A nanobody against a Bacillales N-acetyltransferase domain

The starting design was a 120-residue nanobody set against an N-acetyltransferase domain-containing protein from Bacillales. Its third binding loop, CDR3, reached into a largely aromatic pocket, while CDR2 lay against a neighbouring helix. Nothing here was made or assayed; structures and binding effects alike were predicted.

Target sequence: MPASISNYRIVPMDEQQAAAICEWHYDPPYNIYGWLPWEQMKALEVEFGSPTLRQEQYVAALDDENILTGFAQYFPMIGVTRLGLGMHPELCGHGRGAEFVRAIAEEARRRNPENEIDLEVLTWNQRAIRAYKAAGFELTDTYERQTPDGKKPFHCMVYHPHHQPRVL

Starting binder sequence: QWQLVESGGGLVQAGGSLRLSCTASGFTEEVPIMGWYRQTAGNEREWVALINLETRTAYADSVKGRFTISRDNAKNTVYLQMNSLKPEDTAVYYCTAYVKLFSFIFFWYWGQGTPVTVSS

Predicted starting complex, target first:
């Protein structure tokens, strides 16, 4: 069954991986995600186009054949590691999201074991929310943020892989 | 509400100069990149120049050495100095902002456009 496909390997992002990610295109409604072309990212030093930010905050997720499957940013906040993450478009929606998210979150915990690990997600993105919950994230807050299409609701979710929810 | 307000377009003779301005207001999120695209009838918008929050710039090959982008962060304004204009530079010039949301979502926000006509 899954014995031939092992855990995701989380590694520092390199330029070849960064360039490949800039070519990824998502189908609607997920087409709001995307990056500048790599040469622009690099010239402008935007996000992983900055060598310093790429080395400090960005990782690639590889499968056991060393194929690029996704990426993440570990954004540092006081006492918190905020995750930004994206899975390869062709892999989305095929039941692999929870394992991918868990691998990213566990690497974040290894890097800063005392930090809380959180993320934000648009409330309409039920595919991502299901993957986050299955990975051990719990909803903690909902609020609105301004977007080009007006204010939209977002969830904040916090990683609790072994937490048993309190009975109130 | 988010706004990009362009100005400075118009009619100019070949070899002349124009300076475009774009002022951003009402943005509630970080805007790491601003800049300019242009569009001619029947074609897709094409990249012209982009600038980050500091001094890093990127230019399309067709405008390198003739156009200069700059940014005044205190005024939230980006400028495009267009020198040695050619008839091929005739287009509608769109200011744009590359906006970052914390959830790792980036999107382009567009101005209304300002027409530039370069006559021979």
């Amino acid at each position: 069954m899954p014995a031939s496909i092992s855990n995701y390997r989380i590694v520092p992002m390199d330029e070849q991986q960064a360039a490949a990610i800039c070519e990824w295109h998502y189908d609607p409604p997920y087409n709001i995600y995307g990056w500048l072309p790599w040469e622009q990212m690099k010239a402008l030093e935007v996000e992983f186009g900055s060598p310093t930010l790429r080395q400090e905050q960005y990782v690639a997720a590889l499968d056991d054949e060393n194929i690029l499957t996704g990426f993440a940013q570990y954004f540092p906040m006081i006492g918190v590691t905020r995750l930004g993450l994206g899975m390869h478009p062709e892999l989305c929606g095929h039941g692999r999201g929870a394992e991918f998210v868990r691998a990213i979150a566990e690497e974040a915990r290894r890097r800063n074991p005392e930090n809380e690990i959180d993320l934000e997600v648009l409330t309409w993105n039920q595919r991502a929310i299901r993957a986050y919950k299955a990975a051990g994230f719990e909803l903690t807050d909902t609020y609105e943020r301004q977007t080009p299409d007006g204010k939209k609701p977002f969830h904040c979710m916090v990683y609790h892989p072994h937490h048993q929810p309190r009975v109130l | 509400q988010w706004q990009l307000v362009e100005s400075g377009g118009g009619l100019v003779q070949a070899g002349g100069s124009l300076r475009l301005s774009c002022t951003a207001s009402g943005f509630t999120e970080e805007v790491p990149i601003m800049g300019w695209y242009r569009q001619t009838a029947g074609n897709e918008r094409e990249w012209v120049a982009l600038i980050n929050l500091e001094t890093r710039t990127a230019y399309a090959d067709s405008v390198k050495g003739r156009f200069t982008i700059s940014r005044d962060n205190a005024k939230n304004t980006v400028y495009l100095q267009m020198n040695s204009l050619k008839p091929e530079d005739t287009a509608v010039y769109y200011c744009t902002a590359y906006v970052k949301l914390f959830s790792f979502i980036f999107f382009w926000y567009w101005g209304q456009g300002t027409p530039v006509t370069v006559s021979s």

Numbering runs sequentially along each chain, not by an antibody scheme. Binder Phe104 sat in the pocket, flanked by Phe102, Ile105 and Phe106. Binder Ile33, Leu50, Asn52, Arg56 and Ala58 gathered around target Leu44. Every change was made to the binder and judged against the baseline, the best design up to that point.

The first design put leucine in place of Glu29, glycine in place of Phe104 and arginine in place of Phe106. Glu29 had paired with target Arg145, Phe104 had touched target Trp35, Tyr58, Phe71, Gln73 and Gly84, and Phe106 had lain on target Trp35 and Glu47. The binder was predicted to perform like the baseline, which was kept. Leu29 and Gly104 made little contact, but Arg106 formed a salt bridge with target Glu47 and a hydrogen bond to the Gly34 backbone, perhaps offsetting the emptied pocket.

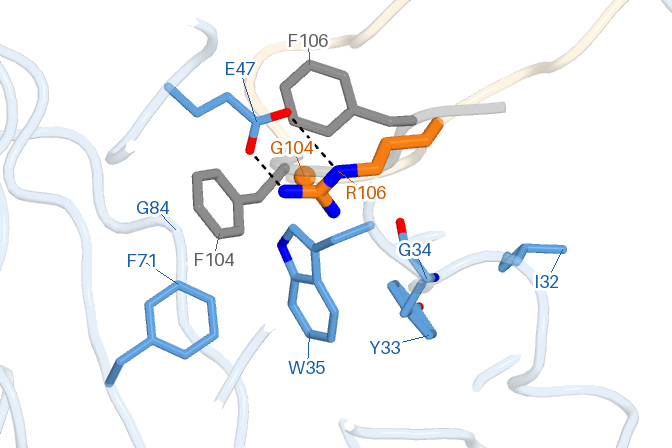
Arginine in place of Phe106 and glycine in place of Phe104, old side chains gray and new orange, with target Gly34, Trp35, Glu47 and Phe71 in blue. Only one of the repeated predictions is pictured each time, with dashes for its possible hydrogen bonds; the description keeps to bonds found in a majority of the models.

Next came tryptophan in place of Phe102, which had touched target Phe75 and Arg145. The predicted effect was essentially null, and the change was dropped. The larger ring also reached target Arg82 and Glu120, suggesting that extra surface alone was worth little here.

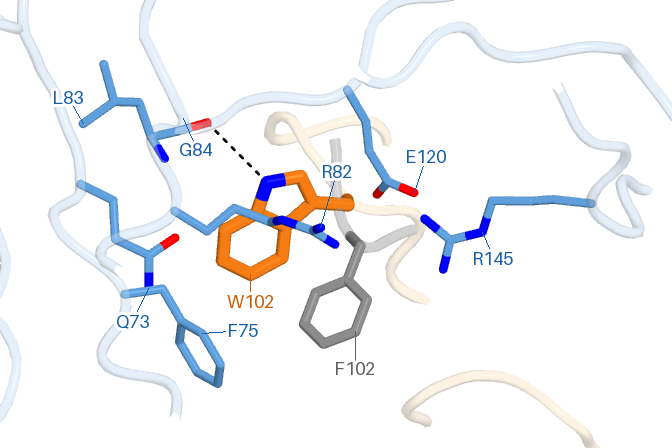
Tryptophan in place of Phe102, with target Phe75, Arg82, Glu120 and Arg145.

The third design had methionine in place of Leu101, glutamate in place of Ile105 and tyrosine in place of Phe107. Leu101 had touched target Thr147, Ile105 target Ile32, Tyr33 and Leu122, and Phe107 target Pro148. The variant was expected to bind about as strongly and was not kept. Met101 only grazed the target, Glu105 retained target Tyr33 and Leu122, and Tyr107 added target Thr147, small shifts that may have cancelled.

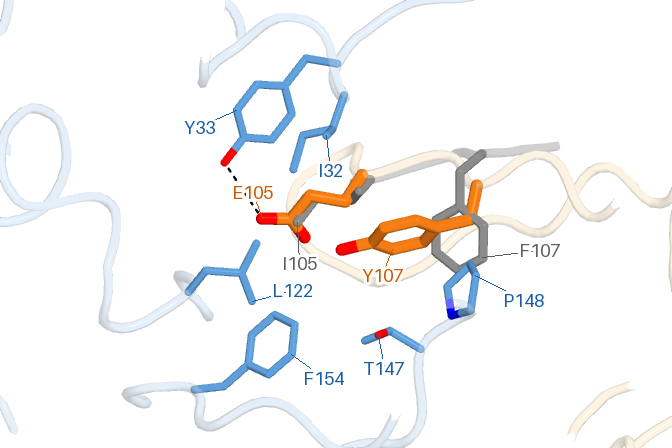
Glutamate in place of Ile105 and tyrosine in place of Phe107, with target Tyr33, Leu122, Thr147 and Pro148.

Lysine in place of Leu50 came with isoleucine in place of Thr57 and tyrosine in place of Phe102. Leu50 had rested on target Leu44, which Thr57 only brushed, and Phe102 on target Phe75 and Arg145. Against the baseline, the computed outcome was a loss. Lys50 hydrogen-bonded to target Gln40, while Tyr102 left its old partners to bond with target Tyr33. These bonds may not have repaid placing a charge beside a leucine and uncovering target Phe75.

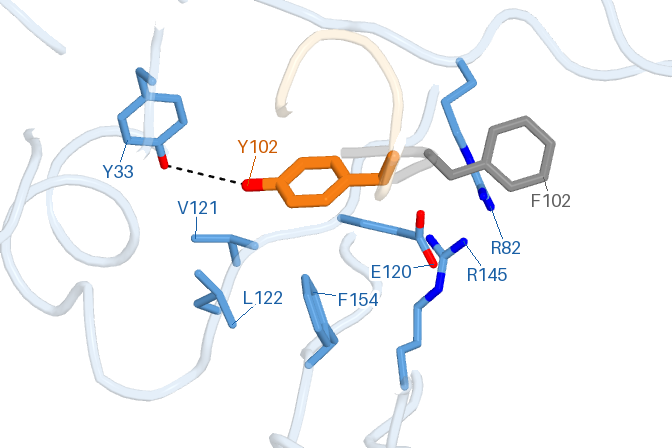
Tyrosine in place of Phe102, with target Tyr33, Glu120 and Phe154.

Another design put arginine in place of Glu29, phenylalanine in place of Arg56 and histidine in place of the pocket residue Phe104. Glu29 and Arg56 had formed salt bridges with target Arg145 and Glu45, respectively. The changes made predicted binding little different, and the baseline stood. Both bridges vanished, but Phe56 still covered target Leu44 and Glu45, and His104 met target Tyr33, Trp35, Phe71 and Leu85. Ring packing may have compensated.

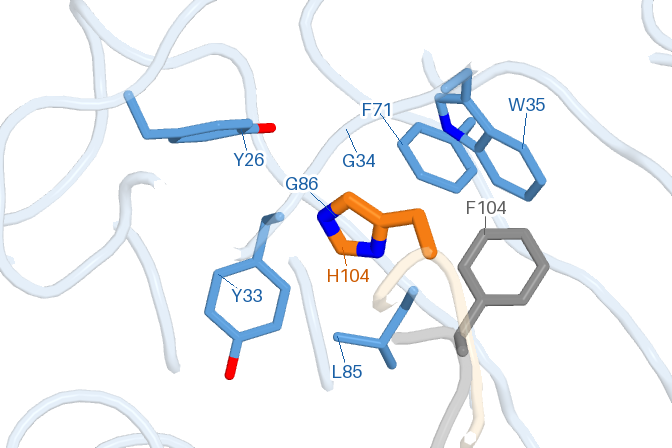
Histidine in place of Phe104, with target Tyr33, Trp35, Phe71 and Leu85.

The sixth design carried phenylalanine in place of Leu101, asparagine in place of Phe107 and arginine in place of Tyr109. The old residues had lain along target Thr147 and Pro148, Tyr109 only lightly. The modelled binder roughly matched the baseline and was set aside. Phe101 kept target Thr147, and a salt bridge from Arg109 to target Asp149 possibly balanced the packing lost with Asn107.

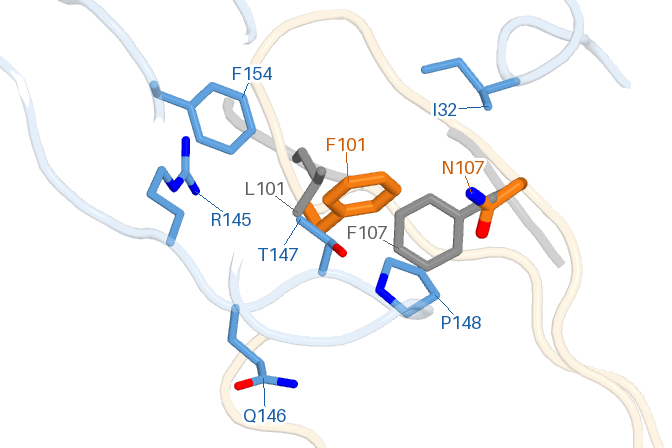
Phenylalanine in place of Leu101 and asparagine in place of Phe107, with target Thr147 and Pro148.

Then came isoleucine in place of Phe102, glycine in place of Ser103 and lysine in place of Phe106. Phe102 had touched target Phe75 and Arg145, Ser103 had bonded to the target Glu120 backbone, and Phe106 had covered target Trp35 and Glu47. The predicted effect was favorable, and this became the baseline. Ile102 met target Phe75 and Arg82, Gly103 gave up the bond, and Lys106 lay along target Gly34 and Trp35 while pairing with Glu47. Charge pairing or a more pliable loop may have helped, but no change was isolated.

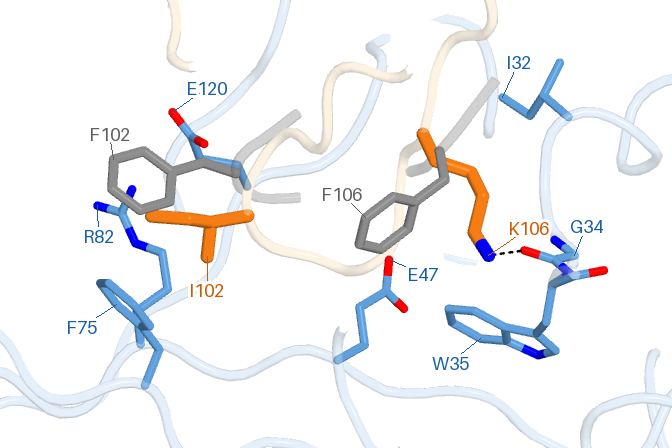
Lysine in place of Phe106 and isoleucine in place of Phe102, with target Trp35, Glu47, Phe75 and Arg82.

Glutamate in place of Ile105 was then tried alone, where the isoleucine had touched target Tyr33, Leu122 and Phe154. The variant was predicted to bind about as strongly, so isoleucine stayed. Glu105 kept the same neighbours, presumably because its methylene groups supplied similar packing.

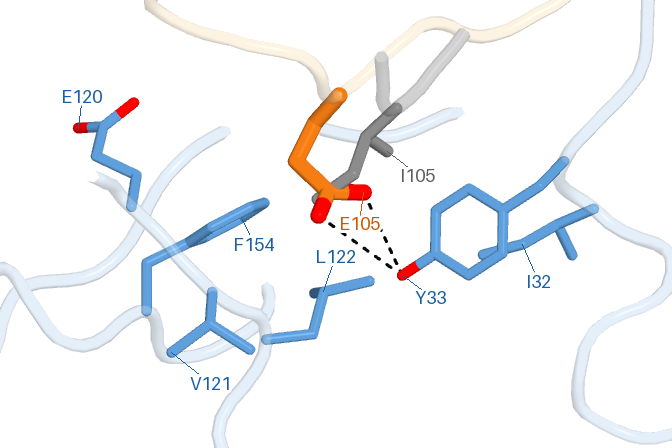
Glutamate in place of Ile105, with target Tyr33, Leu122 and Phe154.

The ninth design had isoleucine in place of Lys100, which had leaned on target Glu47 and hydrogen-bonded to Tyr58 and Gln73. The computed outcome was a gain over the baseline, and the change was carried forward. Ile100 settled against target Trp35, and the loop readjusted: binder Phe104 reached target Tyr26 and Lys106 now bonded to the backbone of target Asn31. Shedding water from Lys100 had perhaps cost more than its bonds returned.

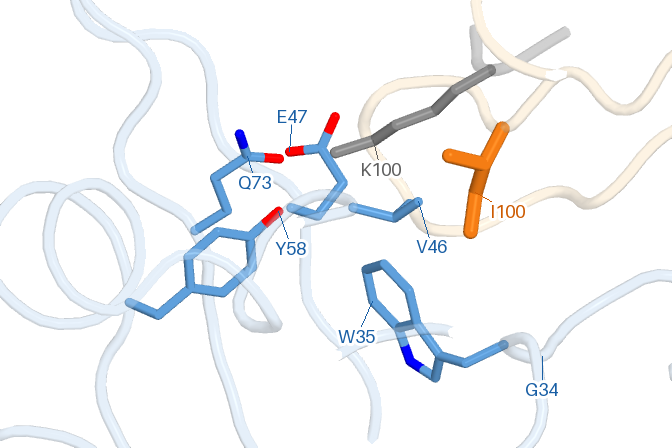
Isoleucine in place of Lys100, with target Trp35, Glu47, Tyr58 and Gln73.

Threonine in place of Leu50 was combined with lysine in place of Arg56 and glutamine in place of Phe107. Leu50 and Arg56 had flanked target Leu44, and Phe107 had covered target Thr147 and Pro148. The changes made predicted binding far weaker. Thr50 bonded to target Gln40 and Lys56 kept the bridge to target Glu45, but Gln107 made scant contact and binder Ile33 left target Leu44. Thinner nonpolar packing in separate regions was a plausible cause.

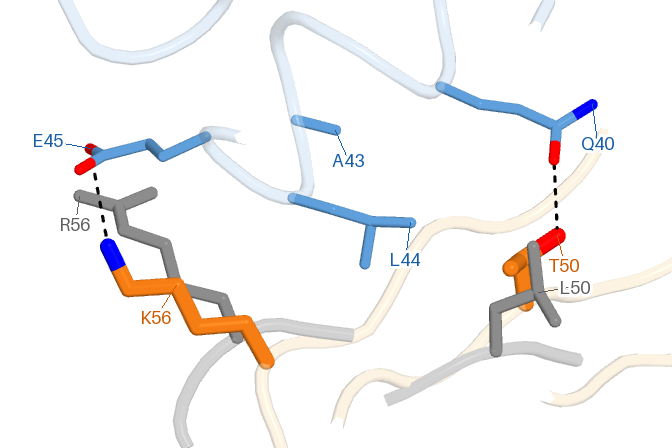
Lysine in place of Arg56 and threonine in place of Leu50, with target Gln40, Leu44 and Glu45.

The next design put leucine in place of both Ile100 and Lys106, and valine in place of Tyr109. These had touched, respectively, target Trp35, the target stretch from Asn31 to Gly34, and target Thr147 and Pro148. The binder was predicted to underperform the baseline. Leu100 traded target Trp35 for Glu47, Leu106 lost the bond to target Asn31, and Val109 reached only target Pro148. Hydrophobic character apparently could not substitute for fit.

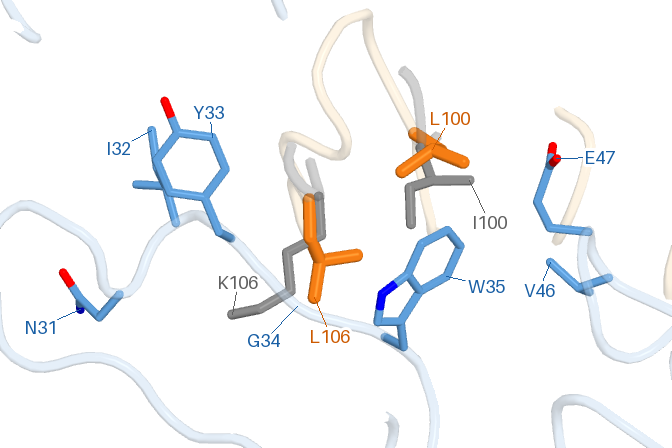
Leucine in place of both Lys106 and Ile100, with target Asn31, Gly34, Trp35 and Glu47.

The twelfth design had leucine in place of Glu29, glutamate in place of Ile105 and tyrosine in place of Phe107. Glu29 had paired with target Arg145, Ile105 had touched target Ile32, Tyr33, Leu122 and Phe154, and Phe107 target Thr147 and Pro148. The computed effect was unfavorable. Leu29 moved to target Pro148, Glu105 lost target Ile32, and Tyr107 added target Asp149. Binder Leu101 also left target Arg145, so releasing that arginine may have contributed.

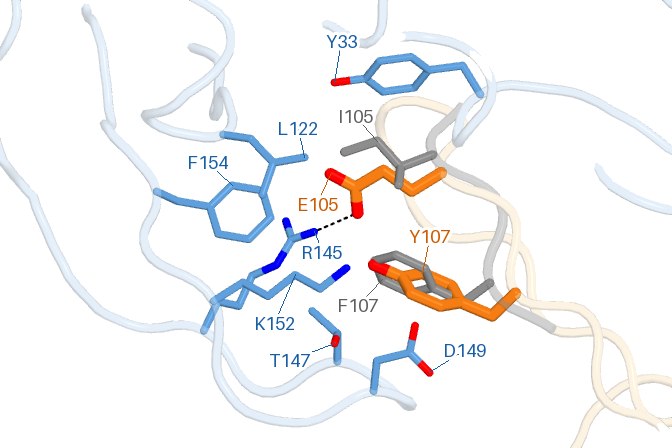
Glutamate in place of Ile105 and tyrosine in place of Phe107, with target Tyr33, Leu122, Asp149 and Phe154.

Tyrosine in place of Arg56 came with lysine in place of Ile102 and leucine in place of Phe104. Arg56 had paired with target Glu45, Ile102 had touched target Phe75 and Arg82, and Phe104 had nestled among target Tyr26, Tyr33, Trp35 and Phe71. The variant was expected to bind far less strongly. Tyr56 lost the bridge, Lys102 left target Arg82, and Leu104 kept only Phe71 of those target rings, shifting toward Tyr58 and Gln73. Charge repulsion and poorer pocket filling were both plausible.

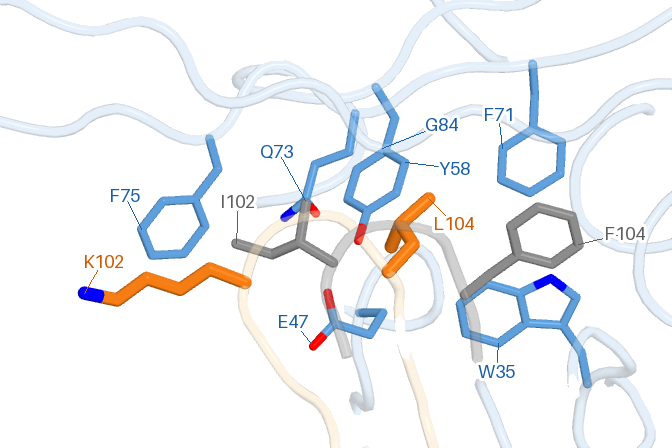
Leucine in place of Phe104 and lysine in place of Ile102, with target Tyr58, Phe71, Gln73 and Phe75.

Another design joined lysine in place of Arg56, the partner of target Glu45, with glutamate in place of Ile105 and tyrosine in place of Phe107, neighbours of target Tyr33 and Pro148, respectively. The predicted outcome was a loss relative to the baseline. Lys56 kept its bridge, Glu105 left target Phe154, and Tyr107 added target Ile32 and Asp149. The contacts offered no clear explanation, although binder Leu101 again came away from target Arg145.

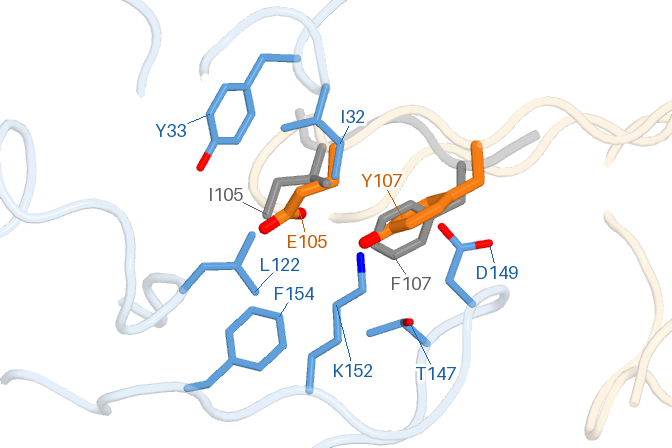
Glutamate in place of Ile105 and tyrosine in place of Phe107, with target Ile32, Tyr33, Thr147 and Asp149.

The fifteenth design put arginine in place of Thr57, threonine in place of Leu101 and leucine in place of Phe104. Thr57 had brushed the target helix, Leu101 had touched target Arg145 and Phe154, and Phe104 had filled the pocket. The changes made modelled binding weaker. The binder shifted, Arg57 and Thr101 made little contact, and Leu104 moved to target Gln73, Phe75, Arg82 and Gly84. Leucine may have been too small to anchor the loop as before.

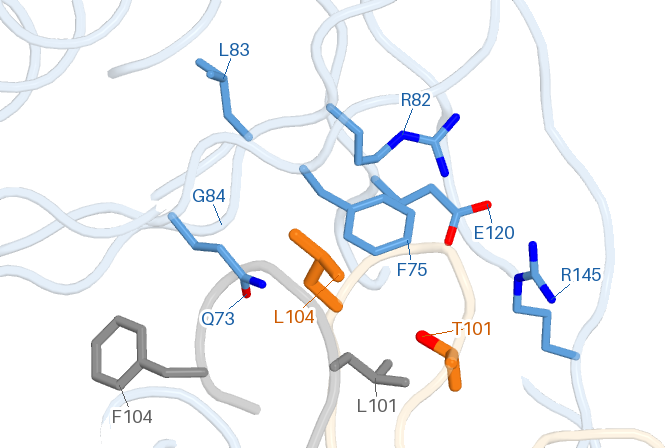
Leucine in place of Phe104 and threonine in place of Leu101, the old binder laid onto the new pose, with target Gln73, Phe75, Arg82 and Arg145.

Next came isoleucine in place of Tyr98, glutamate in place of Ile105 and asparagine in place of Lys106. Tyr98 had rested on target Leu36, while Ile105 and Lys106 had both touched target Ile32 and Tyr33. The binder was predicted to outperform the baseline and replaced it. Ile98 kept target Leu36, Glu105 hydrogen-bonded to target Tyr33, and Asn106 met target Trp35 while keeping a backbone bond to Ile32. Binder Thr28 also gained a bond to target Gln146. Since Glu105 alone had been neutral on an earlier baseline, the benefit probably depended on its companions or the altered loop.

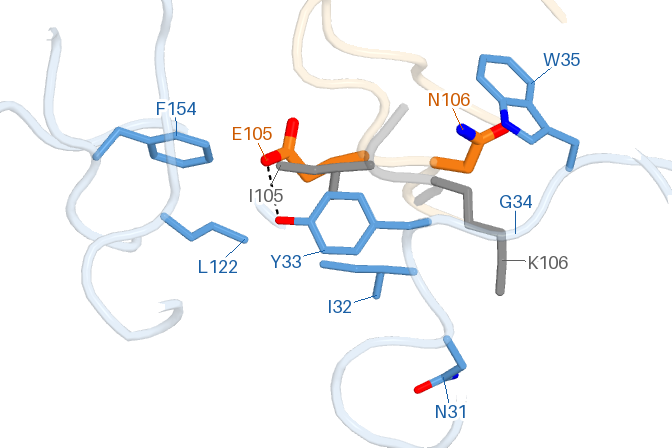
Glutamate in place of Ile105 and asparagine in place of Lys106, with target Ile32, Tyr33, Trp35 and Leu122.

Leucine in place of both Phe27 and Tyr109 was combined with glutamine in place of Asn52. Phe27 had grazed target Gln146, Tyr109 had covered target Thr147 and Pro148, and Asn52 had bonded to the target Leu44 backbone. The predicted effect was unfavorable. Gln52 kept that bond, but the leucines hardly engaged, and binder Trp2, Gly26 and Thr28 lost bonds to target Pro148 or Gln146. The removed rings may have braced this edge.

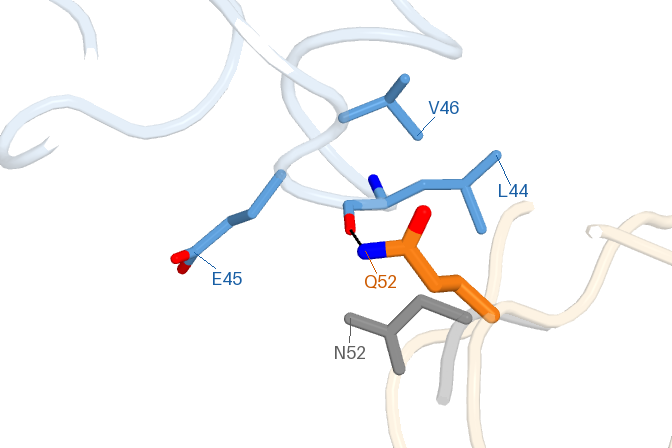
Glutamine in place of Asn52, with target Leu44, Glu45 and Val46.

The eighteenth design had tyrosine in place of Leu101, threonine in place of Ile102 and phenylalanine in place of Tyr109. Leu101 had touched target Arg145 and Phe154, Ile102 target Phe75 and Arg82, and Tyr109 target Thr147 and Pro148. The variant was expected to bind about as strongly and was not kept. Tyr101 and Phe109 preserved the old packing, and Tyr101 bonded to the target Gln146 backbone. Thr102 exchanged target Phe75 for a bond to Glu120, and overall the trades seemed to balance.

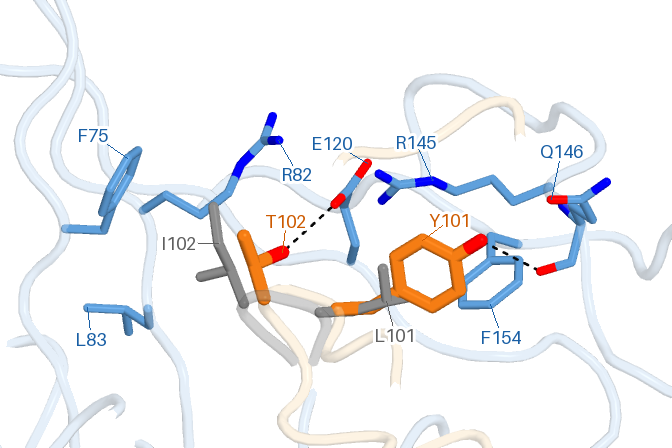
Threonine in place of Ile102 and tyrosine in place of Leu101, with target Arg82, Glu120, Arg145 and Gln146.

The best design overall was the sixteenth, carrying Ile98, Ile100, Ile102, Gly103, Glu105 and Asn106, all in CDR3. It was predicted to bind far better than the start, with a confidently modelled interface.

Final binder sequence: QWQLVESGGGLVQAGGSLRLSCTASGFTEEVPIMGWYRQTAGNEREWVALINLETRTAYADSVKGRFTISRDNAKNTVYLQMNSLKPEDTAVYYCTAIVILIGFENFWYWGQGTPVTVSS

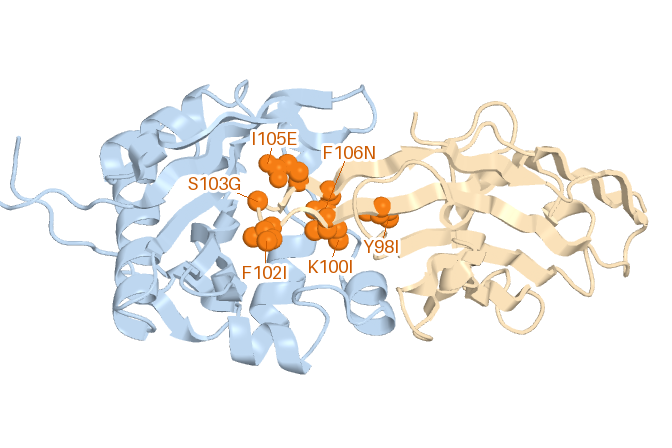
The final complex, target pale blue and binder pale orange, with side chains that differ from the start as orange spheres.

At the centre of this site, the predictions favored an aromatic ring at binder position 104, among target Trp35, Tyr58 and Phe71, and isoleucine at 100 against target Trp35, the only gain traced to a single change. Around these they favored nonpolar bulk at 101 against target Arg145 and Phe154, an uncharged residue at 102 beside target Arg82, and a polar residue at 106. Position 105 accepted isoleucine or, depending on its neighbours, glutamate. At the edges they favored keeping binder Leu50 and Arg56 around target Leu44 and Glu45, and rings at 107 and 109 over target Thr147 and Pro148.

The predictions disfavored designs with leucine at binder position 104, lysine at 102 or 56, a polar residue at 50, or an aliphatic one at 109. Each warning came from combined changes, and even glycine at 104 was tolerated in one combination, so what the predictions favored was a loop whose side chains fitted the site together.